Interviewer: The surface this antibody Fv covers is a mostly helical patch, with an adjoining loop, on an antibiotic biosynthesis monooxygenase from Propionibacteriales.

The target sequence is: MLVISRFRYDEDLADRAQAELESCVSHLSLCTGYLRGTIARALDDQTLWVLTTSWEHVGAYRRAMSSYQIKMHVVPLLSYAIDEPSAYEVIFGEGATVPNEVKARGDDS

The starting design is: VH: QVQLQQSGAELVKPGASVKLSCKASGYRITTRWMQWVKQRPGQGLEWIGEILSRAGVINYNQKFKGKATLTVDTSSSTAYMQLSSLTSEDSAVYYCANEYFLPLYWGQGTTLTVSS VL: DVVMTQTPLSLPVSLGDQASISCRSSQSLLPNDGKNALHWYLQKPGQSPKLLIYKVSNRYSGVPDRFSGSGSGTDFTLKISRVEAEDLGVYFCSQAFDWPITFGGGTKLEIK

Structure prediction before any mutation:
């Protein structure tokens, strides 16, 4: 399971952006079922940042988002994210959850 | 300024359903937890559940699973709670409340009376 | 579910008295930051609940310093050093540590 959140920070706030997003990942990384997290910035737009996390399954993500520590330290930052869908099922590639029908087709068996 | 404006009092018959509304202003409704709380006279406060529509997360108190259904309409900035199969035990004041880790900003409450 | 037990249910006082309200949880309230996720609300007649104290001892914005909270683990106390007429109403403790959020049964602070 993949979660993607994008943020706008003014160019002169890059240090704050990094610190806030790193703190967010630090809290998320302690949650059961957290797999990895990445903070990146758009190559052609120094104001656009992305936080990407991956999780074992949707249940792990939902439990993390409902926990006191994440509600206190992470959800407030996420409230400033660009208003767009953030939670994704991985269909293809690393960490894909493979439904029986999809996996059967992918095996060509 | 965060404000939550709830719908008016409801008088309904047992067995019916009702949909209570909570209109949010002063923030984007998708970005904070919207929580619902029941208050019956003499029985205090019961947390019903919460919704964070940005993340697609809805949590229910097990006691209210099957009774309450939480939704958000982002275009109207309105949260809804539908209560089904109403009984006299559902007669109460219902509050919506928001924020991140605790109910902080509360609506004024909606009185629901279930009477034959 | 974490059960919150509040005592007393009714607390008659004279204006100027000290008042003390107890809240006990059925499970320890952690976070590991050394403060428990225990909150206090006041509901005045005809109004919705309003936050007074969050995380055991932190007064919310605009709350007078005659309100203080203390405790840890399972036992928590709200104190009002000198009760004023505006303090009358029903006090609720709440835990937000574990899902679902639960509330104490309430303590009605009223004039003798």
């Amino acid at each position: 399971m993949l979660v993607i959140s994008r943020f706008r920070y003014d160019e002169d706030l890059a240090d704050r952006a990094q610190a806030e997003l790193e703190s967010c990942v630090s809290h998320l990384s302690l949650c059961t079922g957290y797999l990895r997290g990445t903070i990146a910035r758009a190559l052609d737009d120094q104001t656009l940042w992305v936080l990407t996390t991956s999780w074992e399954h949707v249940g792990a993500y939902r439990r993390a988002m409902s926990s006191y520590q994440i509600k206190m330290h992470v959800v407030p930052l996420l409230s400033y994210a660009i208003d767009e869908p953030s939670a994704y099922e991985v269909i293809f590639g690393e960490g894909a959850t493979v439904p029986n029908e999809v996996k059967a087709r992918g095996d060509d068996s | 300024q965060v404000q939550l404006q709830q719908s008016g009092a409801e008088l309904v018959k047992p067995g019916a359903s009702v949909k209570l509304s909570c209109k949010a202003s002063g923030y984007r409704i998708t970005t904070r937890w919207m929580q619902w709380v029941k208050q019956r006279p003499g029985q205090g406060l019961e947390w019903i559940g919460e919704i964070l529509s940005r993340a697609g997360v809805i949590n229910y108190n097990q006691k209210f699973k099957g009774k309450a259904t939480l939704t958000v309409d982002t275009s109207s900035s309105t949260a809804y709670m539908q209560l089904s199969s109403l009984t006299s035990e559902d007669s109460a004041v219902y509050y919506c409340a928001n924020e991140y880790f605790l109910p902080l900003y509360w609506g004024q409450g909606t009185t629901l009376t279930v009477s034959s | 579910d974490v059960v919150m037990t509040q005592t007393p249910l009714s607390l008659p006082v004279s204006l100027g008295d000290q008042a003390s309200i107890s809240c006990r949880s059925s499970q320890s309230l952690l976070p590991n930051d050394g403060k428990n996720a225990l909150h206090w609300y006041l509901q005045k007649p005809g109004q919705s609940p309003k936050l007074l104290i969050y995380k055991v001892s932190n007064r919310y914005s605009g709350v007078p310093d005659r309100f203080s909270g203390s405790g840890s683990g399972t036992d928590f106390t709200l104190k009002i050093s000198r009760v004023e007429a505006e303090d009358l109403g029903v006090y609720f403790c709440s835990q937000a540590f574990d899902w679902p959020i639960t509330f104490g049964g309430g303590t009605k602070l009223e004039i003798k």

How do they meet?

Designer: Every structure and binding outcome here comes from computation, and none is measured. Numbering runs sequentially along each chain, with no antibody scheme. VH F101 lies against target Y68, K71 and M72, VH E50 forms a salt bridge with that lysine, and VH Y100 covers target V75, P76 and S79. VL adds packing around target Y68 and M72. Each variant is compared with its parent, the best design so far.

Interviewer: With VH R28K and VL D33Y, does the binder become less sticky toward the target?

Designer: Yes, it is predicted to be less sticky. In the parent, VH R28 hydrogen-bonds to the backbone of target S79 and A81, while VL D33 only grazes target M72. Lysine may bridge backbone oxygens less well than arginine, but the variant has no reliable modelled pose, and either mutation could be responsible.

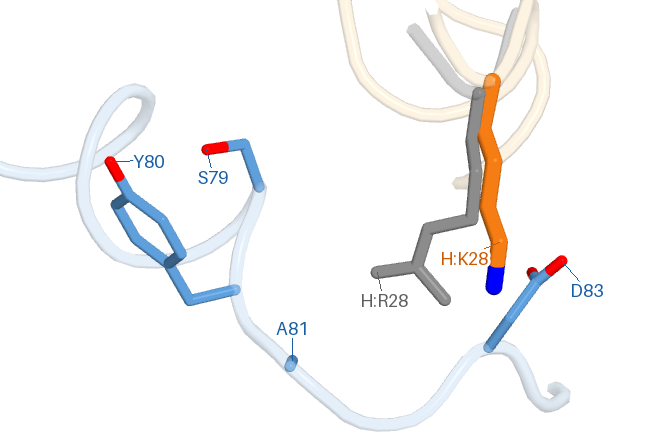
VH R28K beside target S79, A81 and D83, with the old side chain gray, the new one orange and target residues blue. Dashes in these pictures mark polar contacts in a single prediction; the discussion ignores those that don't recur across predictions.

Interviewer: Good or bad for binding: VH R28W with VH R54F?

Designer: Bad, the prediction says. Both arginines donate hydrogen bonds in the parent, VH R54 to target S5. Aromatic rings would probably not reproduce those bonds, though the new contacts are uncertain.

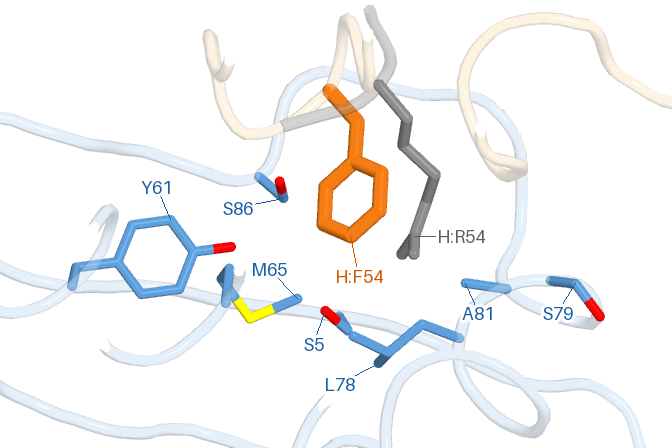
VH R54F among target S5, Y61, M65 and L78.

Interviewer: Would VH F101L make a stronger or a weaker candidate?

Designer: Weaker, it seems from the modelling. The phenylalanine spans target Y68, K71 and M72. Leucine cannot be placed with confidence, but it is also hydrophobic, so the ring's size or flatness presumably matters.

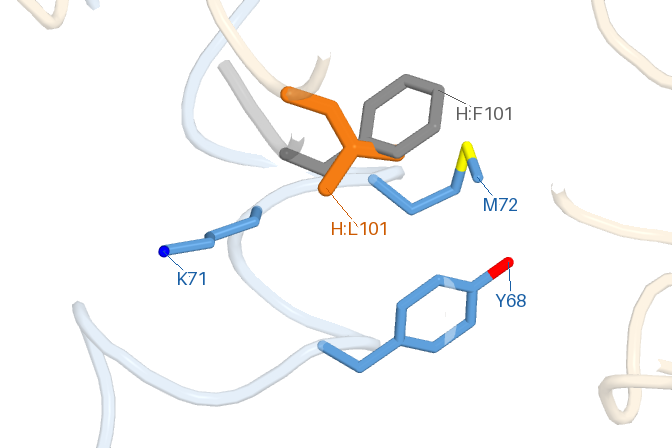
VH F101L beside target Y68, K71 and M72.

Interviewer: Would VH T31S with VH R54K raise or lower binding?

Designer: Neither; predicted binding is about the same, so the parent stays. Serine at VH 31 rests against target S79 as threonine does. VH K54 gives up the bond to target S5 for hydrogen bonds with target I82, E84 and S86, perhaps an even trade.

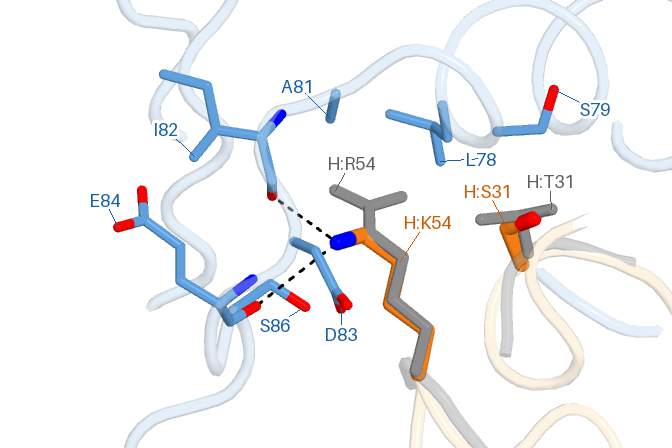
VH R54K and VH T31S with target S79, I82, E84 and S86.

Interviewer: Is binding gained or reduced with VH R54G and VL W99Y?

Designer: Reduced, as computed. Glycine removes the side chain that reaches target S5 and may loosen the loop. VL W99 has no consistent target contact in the parent, and without a dependable pose the cause remains open.

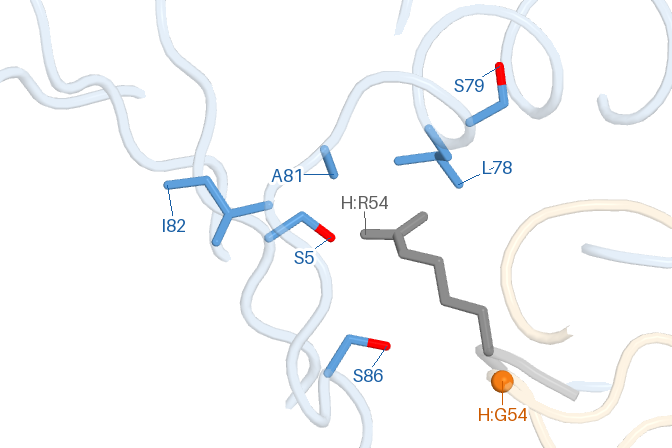
VH R54G near target S5, L78 and S86.

Interviewer: Is complex formation favored or disfavored by VH R28E with VH F101I?

Designer: Disfavored in the prediction, with no trustworthy pose. Glutamate would put a negative charge where arginine lies against target D83, and isoleucine removes the ring beside target Y68, K71 and M72. Either could hurt.

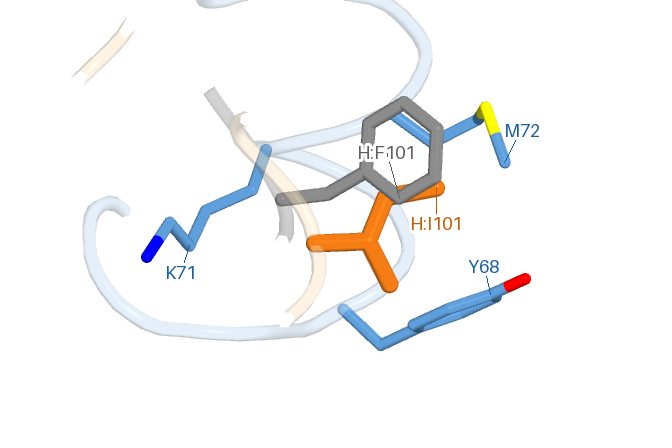
VH F101I with target Y68, K71 and M72.

Interviewer: Do VH R54L and VL F97L make the binder less sticky?

Designer: No, it is predicted to become stickier, and this variant is the new parent. VH L54 trades the bond to target S5 for packing against target L78, while VL L97 settles against target Y68, which phenylalanine only brushes. Target D83 also gains a salt bridge with VH R28 and loses its hydrogen bond with VH T30. Better hydrophobic fit is plausible, but neither mutation can take the credit alone.

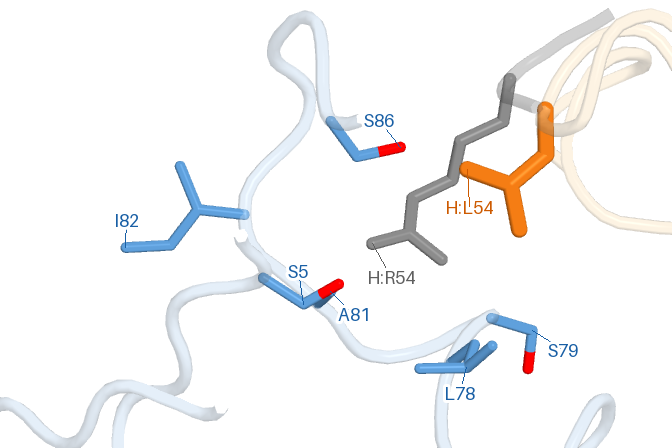
VH R54L near target S5, L78 and I82.

Interviewer: Is VL L97F with VL W99T good or bad for binding?

Designer: Bad, as modelled. The restored phenylalanine still meets target Y68, and VL 99 merely shifts from skimming target S66 to skimming target K71. Those local contacts explain little, although the salt bridge between VH R28 and target D83 also disappears.

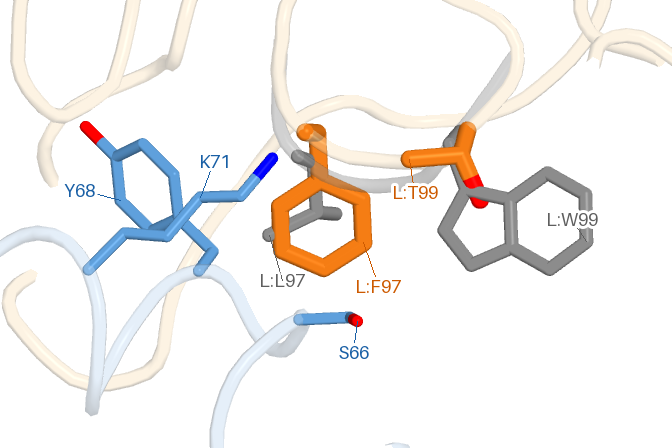
VL L97F and VL W99T with target S66, Y68 and K71.

Interviewer: Is the VH F101Y variant a stronger or a weaker candidate?

Designer: Stronger, the prediction suggests, and it becomes the parent. Tyrosine keeps the ring against target Y68, K71 and M72. Its hydroxyl shows no new hydrogen bond to the target, so the contacts do not explain the gain.

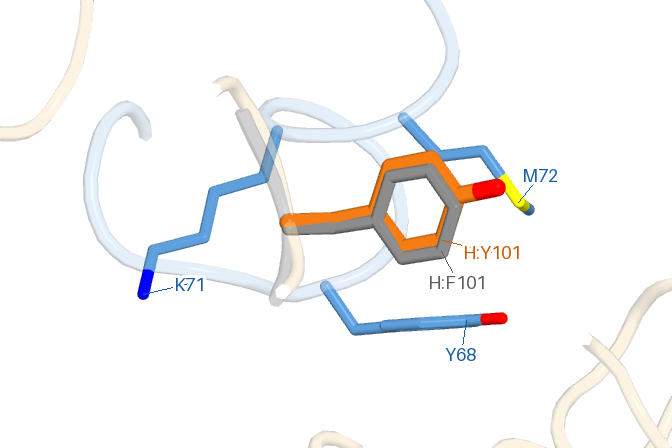
VH F101Y beside target Y68, K71 and M72.

Interviewer: Relative to that parent, would VH Y100I with VL P31I raise or lower binding?

Designer: They are expected to lower it greatly. VH Y100 covers target V75, P76 and S79 and hydrogen-bonds to that serine, whereas isoleucine retains only target P76. VL I31 keeps target Y68 and adds target Q69. Losing the tyrosine looks the likelier cause, though the pairing prevents certainty.

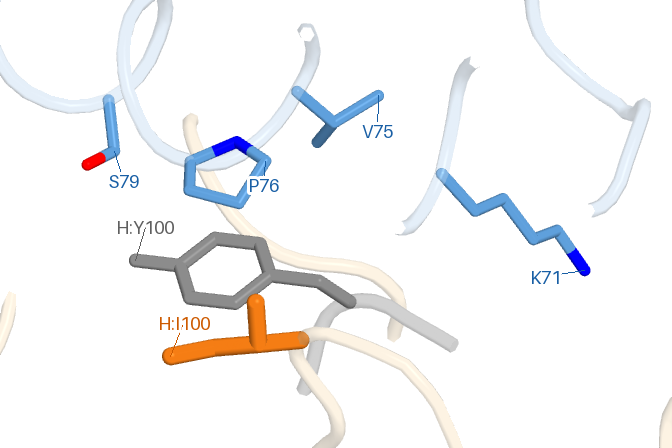
VH Y100I with target V75, P76 and S79.

Interviewer: With VH Y101N and VL K35R, is binding gained or reduced?

Designer: Sharply reduced in the prediction, and the pose is uncertain. Small, polar asparagine probably cannot replace a ring spanning target Y68, K71 and M72. VL K35 hardly reaches target Y68 in the parent, but its mutation may contribute.

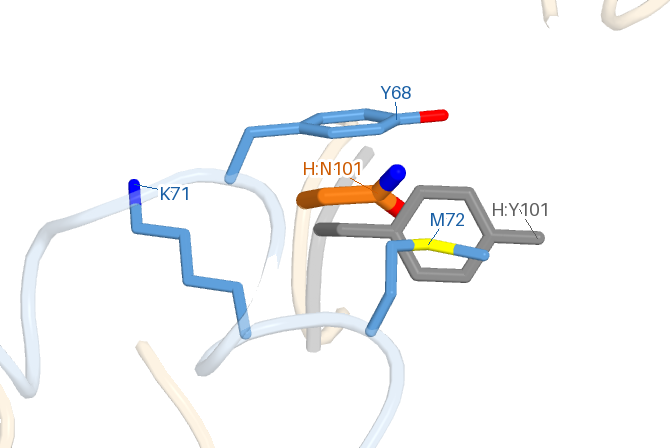
VH Y101N beside target Y68, K71 and M72.

Interviewer: Does VH A55L favor or disfavor the complex?

Designer: It strongly disfavors the modelled complex. Alanine nestles against target Y61 and M65, with a backbone hydrogen bond to target R62. Leucine keeps only target M65, while VH L54 loses target L78 and VH R28 loses its bond to target A81. The extra bulk seems to push neighboring contacts apart.

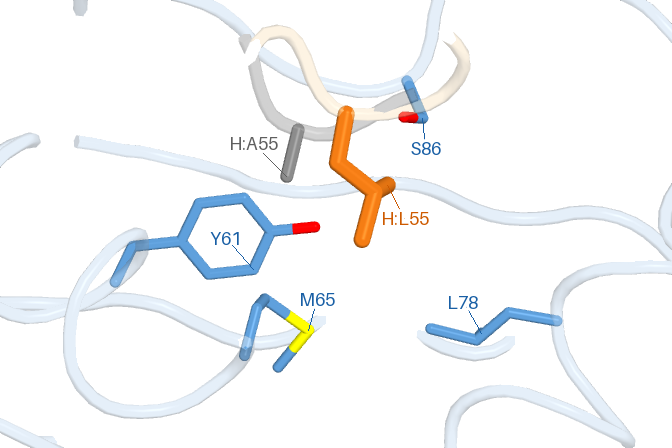
VH A55L among target Y61, M65 and L78.

Interviewer: With VH R28K alone, does the binder become less sticky?

Designer: Yes, less sticky by prediction. Lysine still touches target D83 but loses the salt bridge and the bonds to the backbone of target S79 and A81. VH A55 also loses its bond to target R62, and VH Y100 its packing against target S79. Positive charge alone appears insufficient; arginine's forked head can serve several acceptors at once.

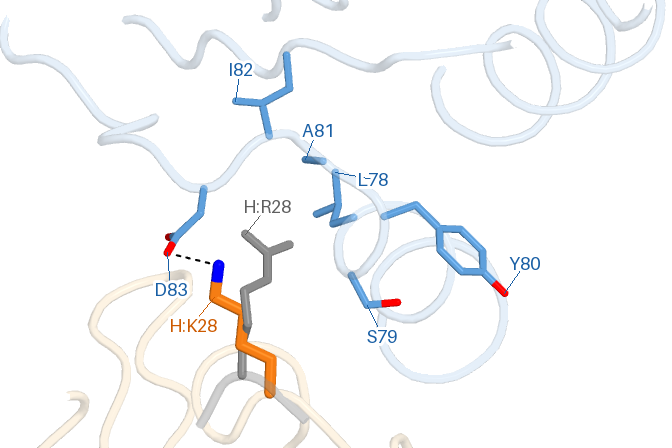
VH R28K near target S79, A81 and D83.

Interviewer: Good or bad for binding: VH A55G with VH V57Q?

Designer: Very bad, as computed. Glycine removes the methyl facing target Y61 and M65, and glutamine replaces a compact valine lying against target R62. No clear pose emerges to help separate their effects.

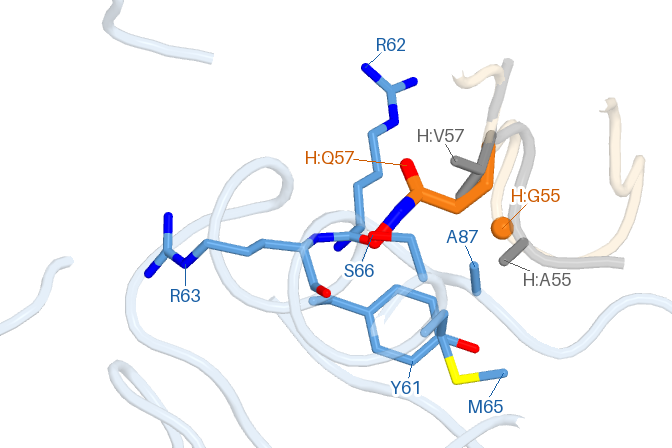
VH A55G and VH V57Q with target Y61, R62 and M65.

Interviewer: Would VH V57M be a stronger or a weaker candidate?

Designer: Far weaker, it seems from the prediction, again with no settled pose. Methionine and glutamine are both longer and more flexible than valine, so the space beside target R62 may suit a short, branched side chain.

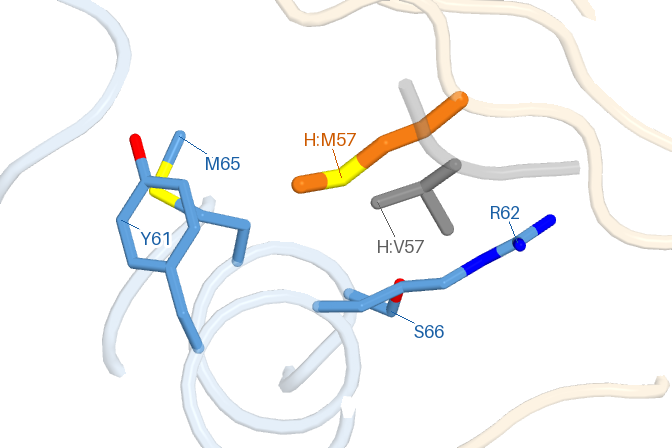
VH V57M beside target R62, M65 and S66.

Interviewer: Would VH W33Y with VL W99L be expected to raise or lower binding?

Designer: Raise it, according to the prediction, and both carry forward. VH W33 lies against target S66 and K71; tyrosine keeps the lysine contact and hydrogen-bonds to the backbone of target M65. VL 99 stays peripheral, now grazing target K71 as well as S66. The new bond may help, but the two mutations are not separated.

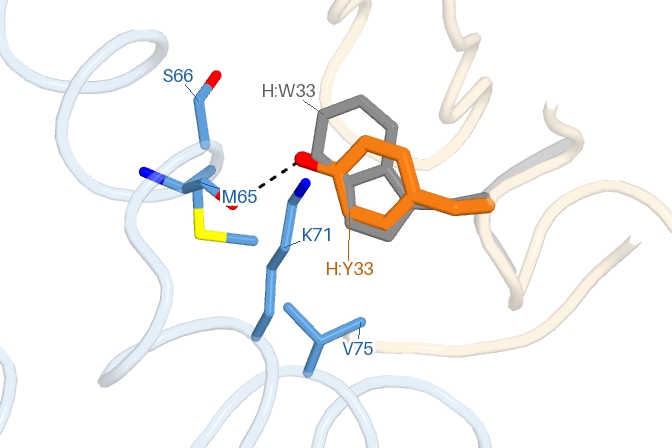
VH W33Y with target M65, S66 and K71.

Interviewer: Is binding gained or reduced with VL A96V?

Designer: Neither; computed binding is essentially unchanged, and the parent stays. Valine rests against target Y68 where alanine scarcely reaches it, so added contact need not bring a benefit.

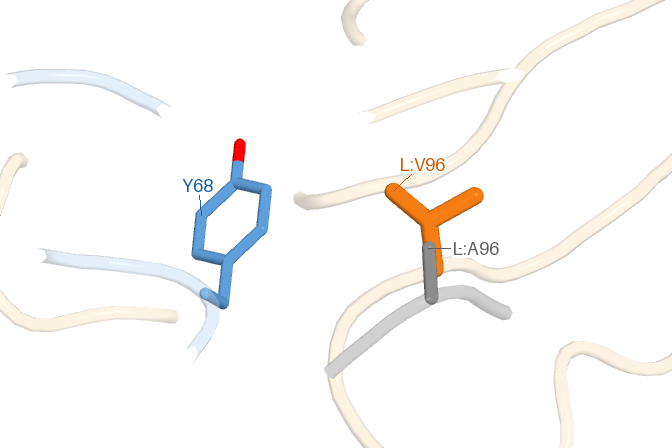
VL A96V beside target Y68.

Interviewer: Which design is best overall?

Designer: The one carrying VH W33Y, R54L and F101Y with VL F97L and W99L. It is predicted to bind far better than the start, with a confidently modelled interface.

Its sequence is: VH: QVQLQQSGAELVKPGASVKLSCKASGYRITTRYMQWVKQRPGQGLEWIGEILSLAGVINYNQKFKGKATLTVDTSSSTAYMQLSSLTSEDSAVYYCANEYYLPLYWGQGTTLTVSS VL: DVVMTQTPLSLPVSLGDQASISCRSSQSLLPNDGKNALHWYLQKPGQSPKLLIYKVSNRYSGVPDRFSGSGSGTDFTLKISRVEAEDLGVYFCSQALDLPITFGGGTKLEIK

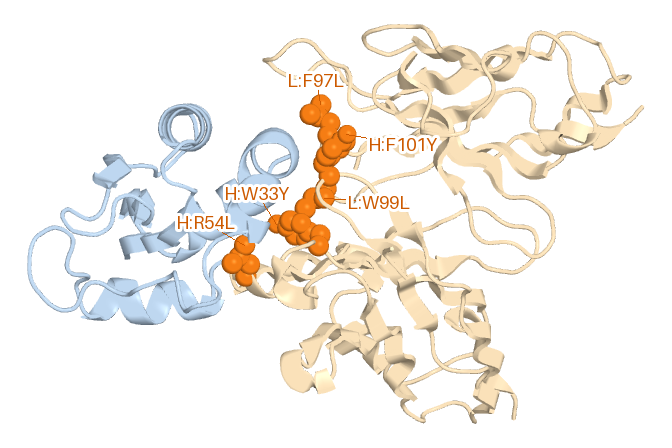
The final complex, with the target pale blue, the binder pale orange and side chains that differ from the start as orange spheres.

Interviewer: What does this target want from a binder?

Designer: The predictions favor aromatic rings along the helical patch: tyrosine at VH 101 against target Y68, K71 and M72, and probably tyrosine at VH 100 over target V75, P76 and S79. They favor arginine at VH 28 for the exposed target backbone, alanine at VH 55 and valine at VH 57 near target Y61 and R62. VH E50 pairs with target K71 and VH N59 bonds to target S66, though neither is varied.

Leucines at VH 54 and VL 97, facing target L78 and Y68, are favored as a pair, as is VH Y33 with VL L99. The predictions argue against removing the ring at VH 101, enlarging VH 55 or VH 57, and treating lysine as a substitute for arginine at VH 28.